# Nanobody variants against a histidine triad protein

A strand histidine, the last of the triad that gives the family its name, marks the site addressed here on the histidine triad domain protein from Erysipelothrix. The binder is a nanobody (VHH). All structures and outcomes are computed predictions, untested by experiment.

Target sequence: MTLFEKIINREIPAKIIWEDEDVIAFLDISQATQGHTLVVPKLATESVLTATPEVVSKVNCTAQMLSLKLMETFGATGVNILTNANEVSGQTVPHYHVHVIPRYDTDELKFVPLQKDHDLDAVYKTYQEKNLTF

Starting nanobody: EVQLVESGGGVVQPGGSLRLSCAASGFNLIFFDNYWYRQAAGIERELIASIKVSFNTDYVDSVKGRFTISRDNSENTMYLQMNSLRAEDTGLYYCAAKLPTEIFGVKVPEYWGQGTLVTVSS

The predicted pose of the binder on its target:
Amino acid sequence: MTLFEKIINREIPAKIIWEDEDVIAFLDISQATQGHTLVVPKLATESVLTATPEVVSKVNCTAQMLSLKLMETFGATGVNILTNANEVSGQTVPHYHVHVIPRYDTDELKFVPLQKDHDLDAVYKTYQEKNLTF
Amino acid sequence: EVQLVESGGGVVQPGGSLRLSCAASGFNLIFFDNYWYRQAAGIERELIASIKVSFNTDYVDSVKGRFTISRDNSENTMYLQMNSLRAEDTGLYYCAAKLPTEIFGVKVPEYWGQGTLVTVSS
Repeated sequence: MTLFEKIINREIPAKIIWEDEDVIAFLDISQATQGHTLVVPKLATESVLTATPEVVSKVNCTAQMLSLKLMETFGATGVNILTNANEVSGQTVPHYHVHVIPRYDTDELKFVPLQKDHDLDAVYKTYQEKNLTF
Repeated sequence: EVQLVESGGGVVQPGGSLRLSCAASGFNLIFFDNYWYRQAAGIERELIASIKVSFNTDYVDSVKGRFTISRDNSENTMYLQMNSLRAEDTGLYYCAAKLPTEIFGVKVPEYWGQGTLVTVSS
């Protein structure tokens, strides 16, 4: 049972702002910006990588609706919608969730890469040689 | 007010056992990554055990198999069960908590207890 399943089951409290049969949304404790919200499917799956397309669609549509509502409520002029898959990408709870982060200022959050020596042509050549199939 | 308070330290003989407690107030431990650190005289503070918001536990090799970290959510209290104690386990034991943010990385815990002394001697 994940931390978010405990919230879904009301075993631990959270500041819930939206809920339907499939999705729950509650404030992220960190409040990276004012209104920072998590959108979480009630059906536990480890990350976006393991979720069914139906679950991904429901979660993403809820994130869109809440983004618009949170922008209106808090006066945000932008939003980051992101999900971290696996620990290397910063995922802390192994239950698929999407961050909705209202934005008010360009300098309040920065996503800065540390490694800068990626050769675009070499990367593209790797894709071509691997015969990428979907 | 946010506070972490350790208890359960004391003097114990080699091979003995001791259970440390870390009671939290002002926040709920289950939402934090929780840690035990120890510091022997003249040595840097060492992370020895963790229990994270993923519920995963980790231990430094020198205590693995002897120490067990656990948490009681209803009591908002973390524990360190220390078995098969050795003279080298003597030190000041701290509990600590870090809010795990996926947006900003913080390398060290924000909240610390005052420490509880463990002495392993005859």

Numbering is sequential along each chain and follows no antibody scheme. In the starting design, which is the first lead, CDR3 reaches that histidine, target His99, while CDR1 and CDR2 lie against target residues including Leu3, Ile12 and Val93. Each variant is built on the current lead and compared with it.

## Variant 1

Problem: What happens when Phe31 to Ile in CDR1 joins Leu99 to Ile and Glu102 to Ser in CDR3?

Solution: The variant ranks far worse, with no reliable pose. Serine is probably too short to keep the glutamate's hydrogen bonds to target Asn84, Thr92, His97 and His99, though any of the mutations could contribute.

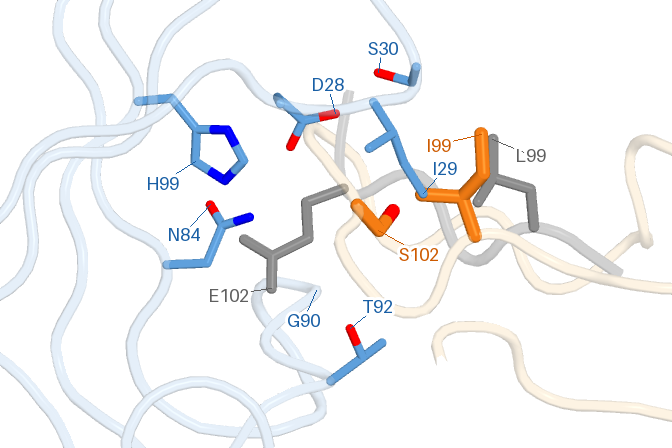
Glu102 to Ser and Leu99 to Ile near target Ile29, Asn84 and His99, with old side chains gray, new ones orange and target residues blue. Throughout, dashed lines are the polar contacts of just the one model drawn; the text goes by what most predictions agree on, which may be fewer bonds.

## Variant 2

Problem: How does Phe31 to Leu in CDR1 fare?

Solution: It is predicted to bind better and becomes the current lead. Leucine keeps the ring's contacts with target Leu3 and Ile12 but loses Ile29, while binder Val53 now reaches Leu3. The smaller side chain may let the loops settle around this hydrophobic patch.

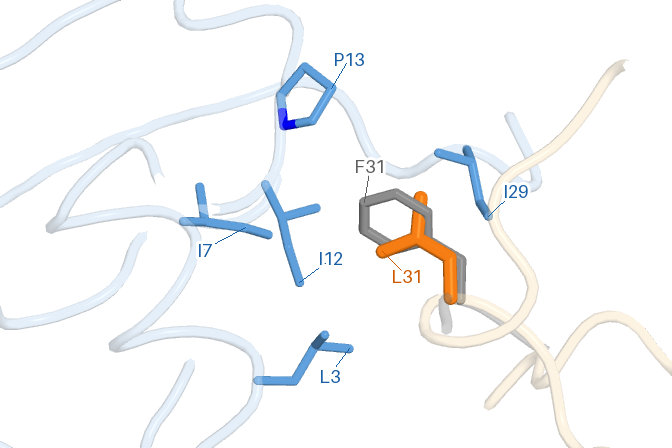
Phe31 to Leu beside target Leu3, Ile12 and Ile29.

## Variant 3

Problem: What does Val53 to Tyr do in CDR2?

Solution: The mutation is predicted to be strongly deleterious. Valine nestles against target Leu3, Thr92 and Val93, where a phenol ring probably lacks room. The variant cannot be placed with confidence.

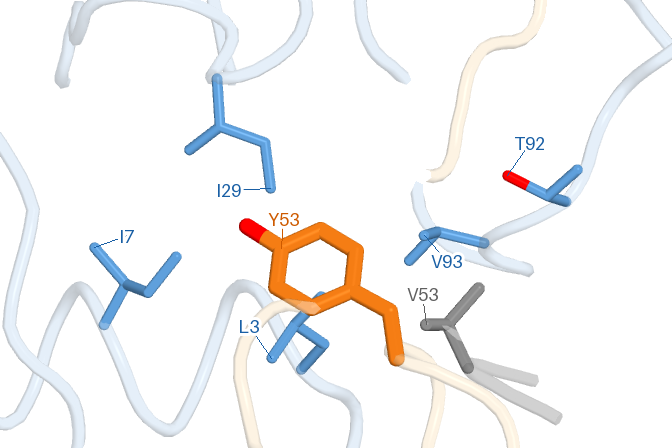
Val53 to Tyr near target Leu3, Thr92 and Val93.

## Variant 4

Problem: Glu102 to Asp shortens an acidic CDR3 side chain. What follows?

Solution: The change is predicted to be neutral, so the lead stands. Aspartate still hydrogen-bonds to target Thr92, His97 and His99, and bonds to Asn84 through its own backbone, although it loses packing against Gly90 and Gln91. Keeping a carboxylate seems to preserve most of the network.

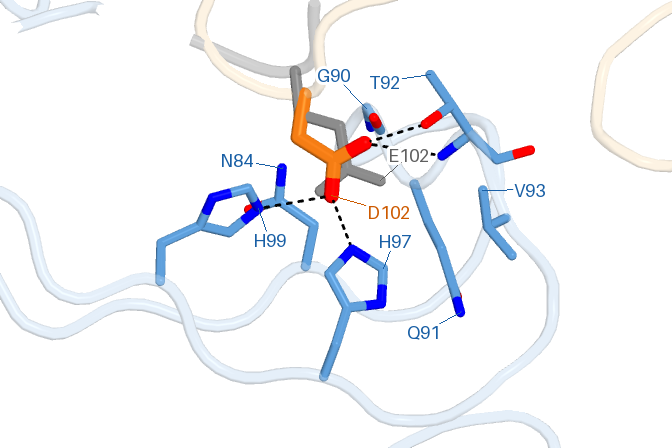
Glu102 to Asp among target Asn84, Thr92, His97 and His99.

## Variant 5

Problem: How do Leu31 to Trp in CDR1 and Leu99 to Phe and Glu102 to His in CDR3 perform together?

Solution: They rank far worse and leave the pose uncertain. Rings may crowd the target at Leu3 and Ile29, where the leucines sat, or disrupt the glutamate's hydrogen bonds. These effects cannot be separated here.

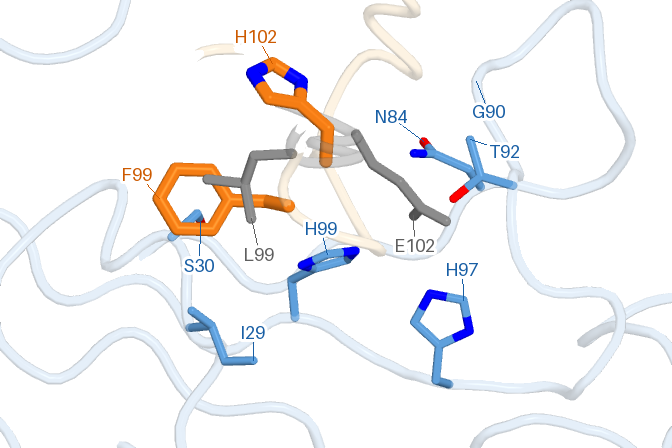
Glu102 to His and Leu99 to Phe near target Ile29, Ser30 and His99.

## Variant 6

Problem: What comes of Asn28 to Leu and Phe32 to Tyr in CDR1, with Thr57 to Ile in CDR2?

Solution: The combination ranks better, and all three carry forward. Leu28 rests on target Pro13, which asparagine only grazed. Tyr32 retains the contact with target Ile29, and position 57 has no lasting contact either way. Added hydrophobic packing is a plausible cause, but no mutation is tested alone.

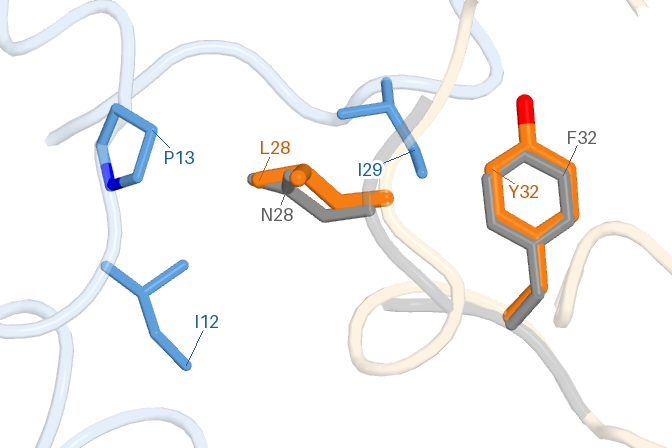
Asn28 to Leu and Phe32 to Tyr beside target Ile12, Pro13 and Ile29.

## Variant 7

Problem: CDR3 receives Leu99 to Gln, Glu102 to Asp and Phe104 to Met. How does it fare?

Solution: This variant is predicted to bind far worse. Gln99 only brushes target Ile29 and Ser30, where leucine packed, and binder positions 103 and 104 both lose target Ala32. Aspartate keeps most of the hydrogen bonds and was neutral earlier, so suspicion falls on the other mutations or the combination.

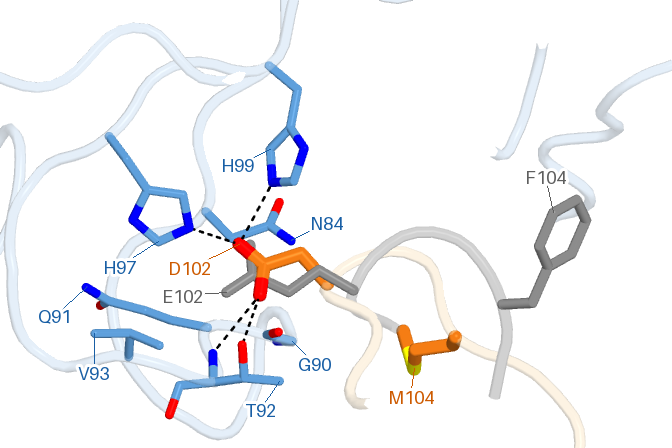
Glu102 to Asp and Phe104 to Met, with target Asn84, Thr92 and His99.

## Variant 8

Problem: What is the effect of Leu31 to Ile in CDR1?

Solution: It ranks about the same, and leucine stays. Isoleucine trades contacts with target Leu3 and Ile12 for Ile29, apparently an even exchange between hydrophobic partners.

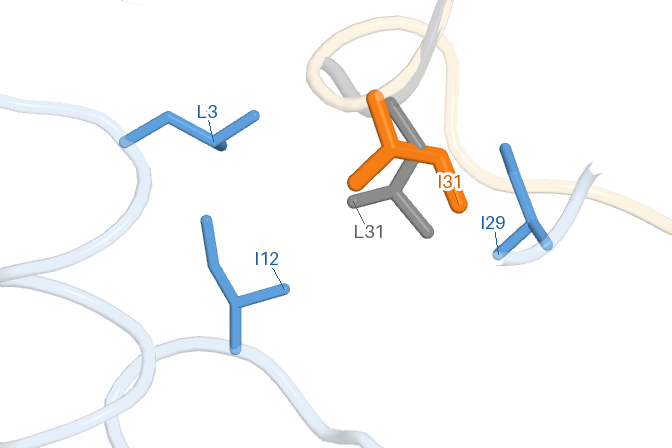
Leu31 to Ile among target Leu3, Ile12 and Ile29.

## Variant 9

Problem: Where does Glu102 to Tyr in CDR3 rank?

Solution: It ranks worse. Tyrosine lies against target Asp28 and His99, and its backbone bonds to Asn84, but the hydrogen bonds to Thr92, His97 and His99 vanish. Binder Ile103 also loses target Ala32, Leu82 and His99. New contacts elsewhere apparently fail to compensate.

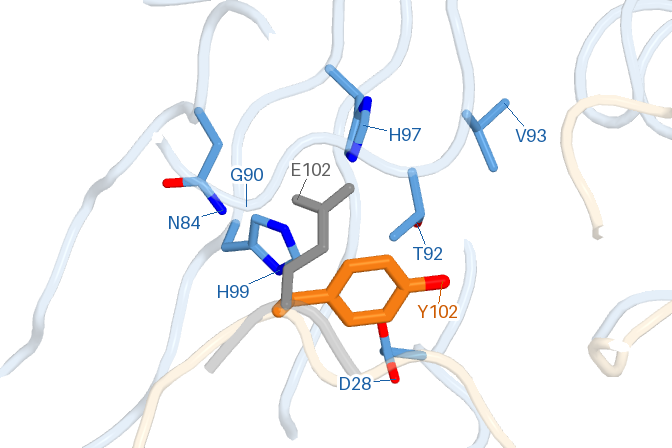
Glu102 to Tyr near target Asp28, Asn84 and His99.

## Variant 10

Problem: What results from Ile30 to Tyr in CDR1?

Solution: Predicted binding is far worse. Isoleucine touches target Leu3 and Ile12, whereas tyrosine keeps only Ile12, and binder Val53 loses target Val93. The larger ring may unsettle both CDR1 and CDR2.

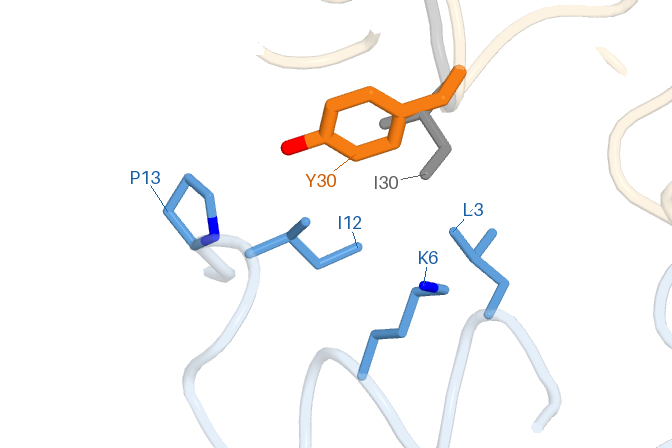
Ile30 to Tyr beside target Leu3, Lys6 and Ile12.

## Variant 11

Problem: How does the design respond to Thr101 to Trp in CDR3?

Solution: The mutation is predicted to be deleterious. Threonine skims target Ser30, and tryptophan merely skims Gly90 and Thr92. Some contacts appear elsewhere, but binder Ile103 loses target Ala32, suggesting that the indole shifts the loop without finding a seat of its own.

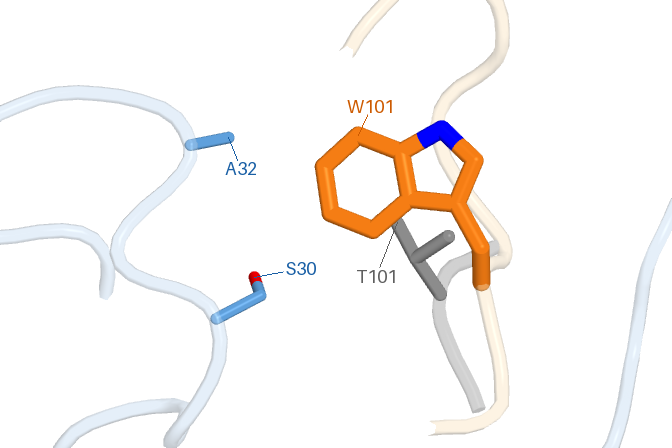
Thr101 to Trp near target Ser30 and Ala32.

## Variant 12

Problem: What happens with Ile30 to Phe in CDR1, plus Leu99 to Ser and Pro100 to Thr in CDR3?

Solution: The set ranks far worse, and no dependable pose emerges. In the lead, Ile30 meets target Leu3 and Ile12, Leu99 meets Ile29 and Ser30, and Pro100 meets Thr92. Disturbing any of these could be responsible.

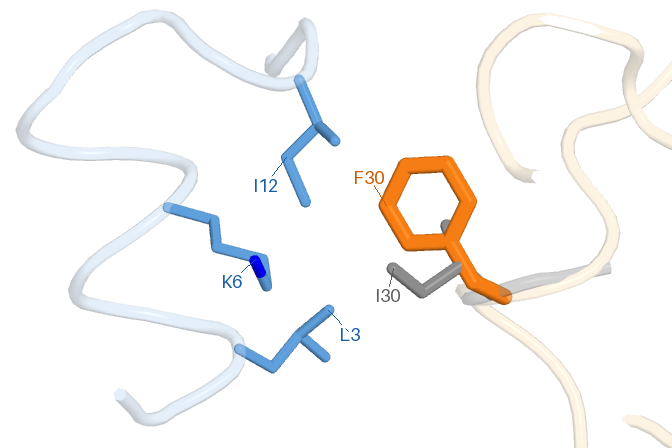
Ile30 to Phe beside target Leu3, Lys6 and Ile12.

## Variant 13

Problem: What does Phe104 to Pro do in CDR3?

Solution: It is predicted to be beneficial and enters the current lead. Proline contacts target Phe111, where phenylalanine contacted Ala32. Binder Val106 takes up Ala32 and Leu31 gains target Ile29, although Ile103 loses target Leu82. Proline's restricted backbone may favor a loop shape that suits this surface.

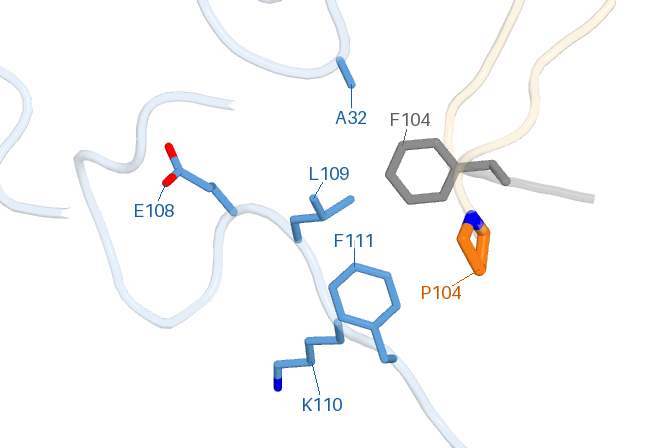
Phe104 to Pro near target Ala32, Leu109 and Phe111.

## Variant 14

Problem: How does Ile103 to Pro in CDR3 compare?

Solution: It is predicted to bind worse. Proline retains target His36, Ile101 and Leu109 but loses Ala32 and His99, and the backbone of binder Glu102 no longer bonds to target Asn84. Shorter reach and an altered backbone may both contribute.

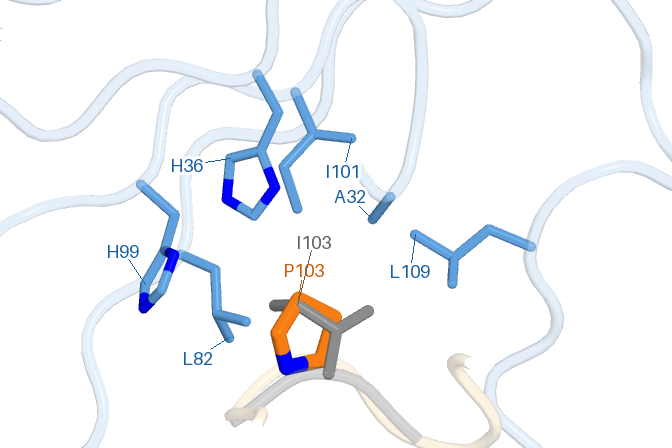
Ile103 to Pro among target Ala32, His36, His99 and Ile101.

## Variant 15

Problem: What follows from Val108 to Ala in CDR3?

Solution: The ranking is essentially unchanged, and the lead keeps valine. It only grazes target Ser30, and alanine makes no consistent contact, so little seems to be at stake.

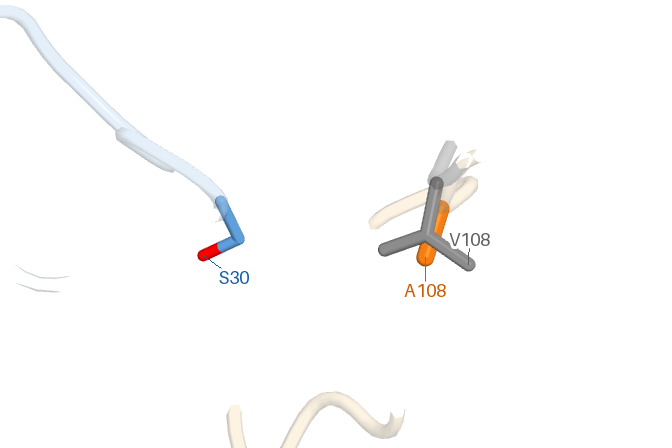
Val108 to Ala near target Ser30.

## Variant 16

Problem: How does Glu102 to Met in CDR3 perform?

Solution: It ranks far worse and yields no trustworthy pose. Methionine has similar length but no carboxylate to bond with target Asn84, Thr92, His97 and His99, which suggests that filling the space is not enough.

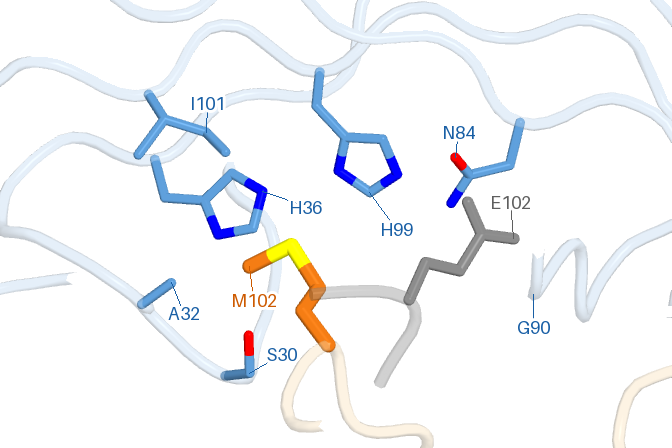
Glu102 to Met, laid onto the lead's pose, near target Asn84, Gly90 and His99.

## Variant 17

Problem: What is the outcome of Glu102 to His alone in CDR3?

Solution: It is predicted to be strongly deleterious, with the pose again unresolved. Histidine can form hydrogen bonds, but its mostly neutral ring probably cannot match a carboxylate's charge and geometry beside target His97 and His99.

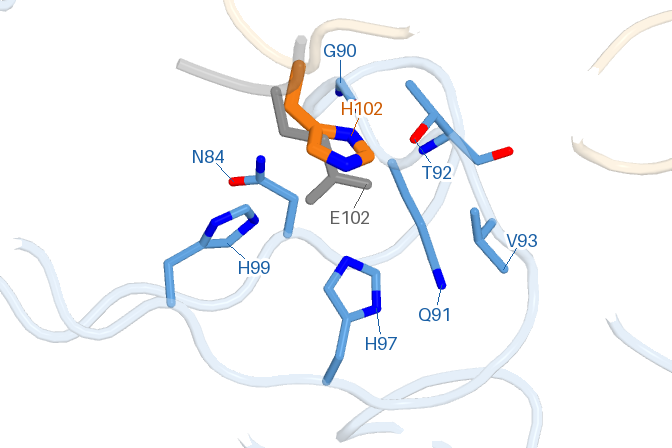
Glu102 to His, laid onto the lead's pose, near target Thr92, His97 and His99.

## The final design

Variant 13 is the best overall and ranks far better than the start. It carries Asn28 to Leu, Phe31 to Leu, Phe32 to Tyr, Thr57 to Ile and Phe104 to Pro.

Final nanobody: EVQLVESGGGVVQPGGSLRLSCAASGFLLILYDNYWYRQAAGIERELIASIKVSFNIDYVDSVKGRFTISRDNSENTMYLQMNSLRAEDTGLYYCAAKLPTEIPGVKVPEYWGQGTLVTVSS

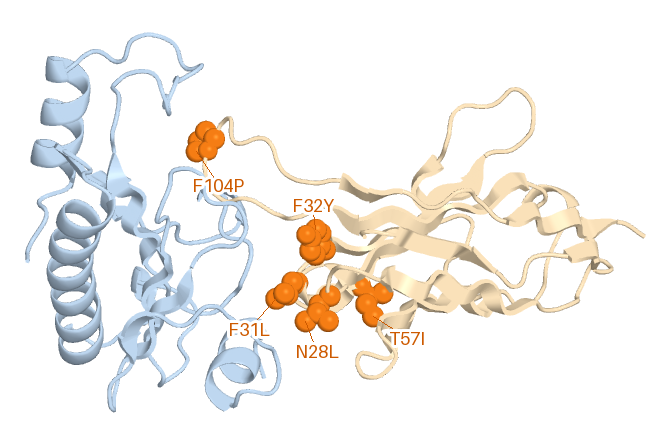
The final complex, with the target pale blue, the binder pale orange and side chains that differ from the start as orange spheres.

## What this target wants

The predictions favor a carboxylate at binder position 102, hydrogen-bonded among target Asn84, Thr92, His97 and His99. Glutamate and aspartate rank alike. Around it they favor nonpolar packing: Leu99 on target Ile29 and Ser30, Ile103 among target His36, His99, Ile101 and Leu109, and Pro104 on target Phe111.

At the hydrophobic patch around target Leu3 and Ile12, they favor modest aliphatic side chains on the binder: Ile30, Leu or Ile at 31, and Val53. Binder Phe55, never varied, also covers Leu3, while Leu28 on target Pro13 is supported only as part of a combination.

The predictions argue against Met, His or Tyr at binder position 102, tyrosine at 30 or 53, tryptophan at 101 and proline at 103.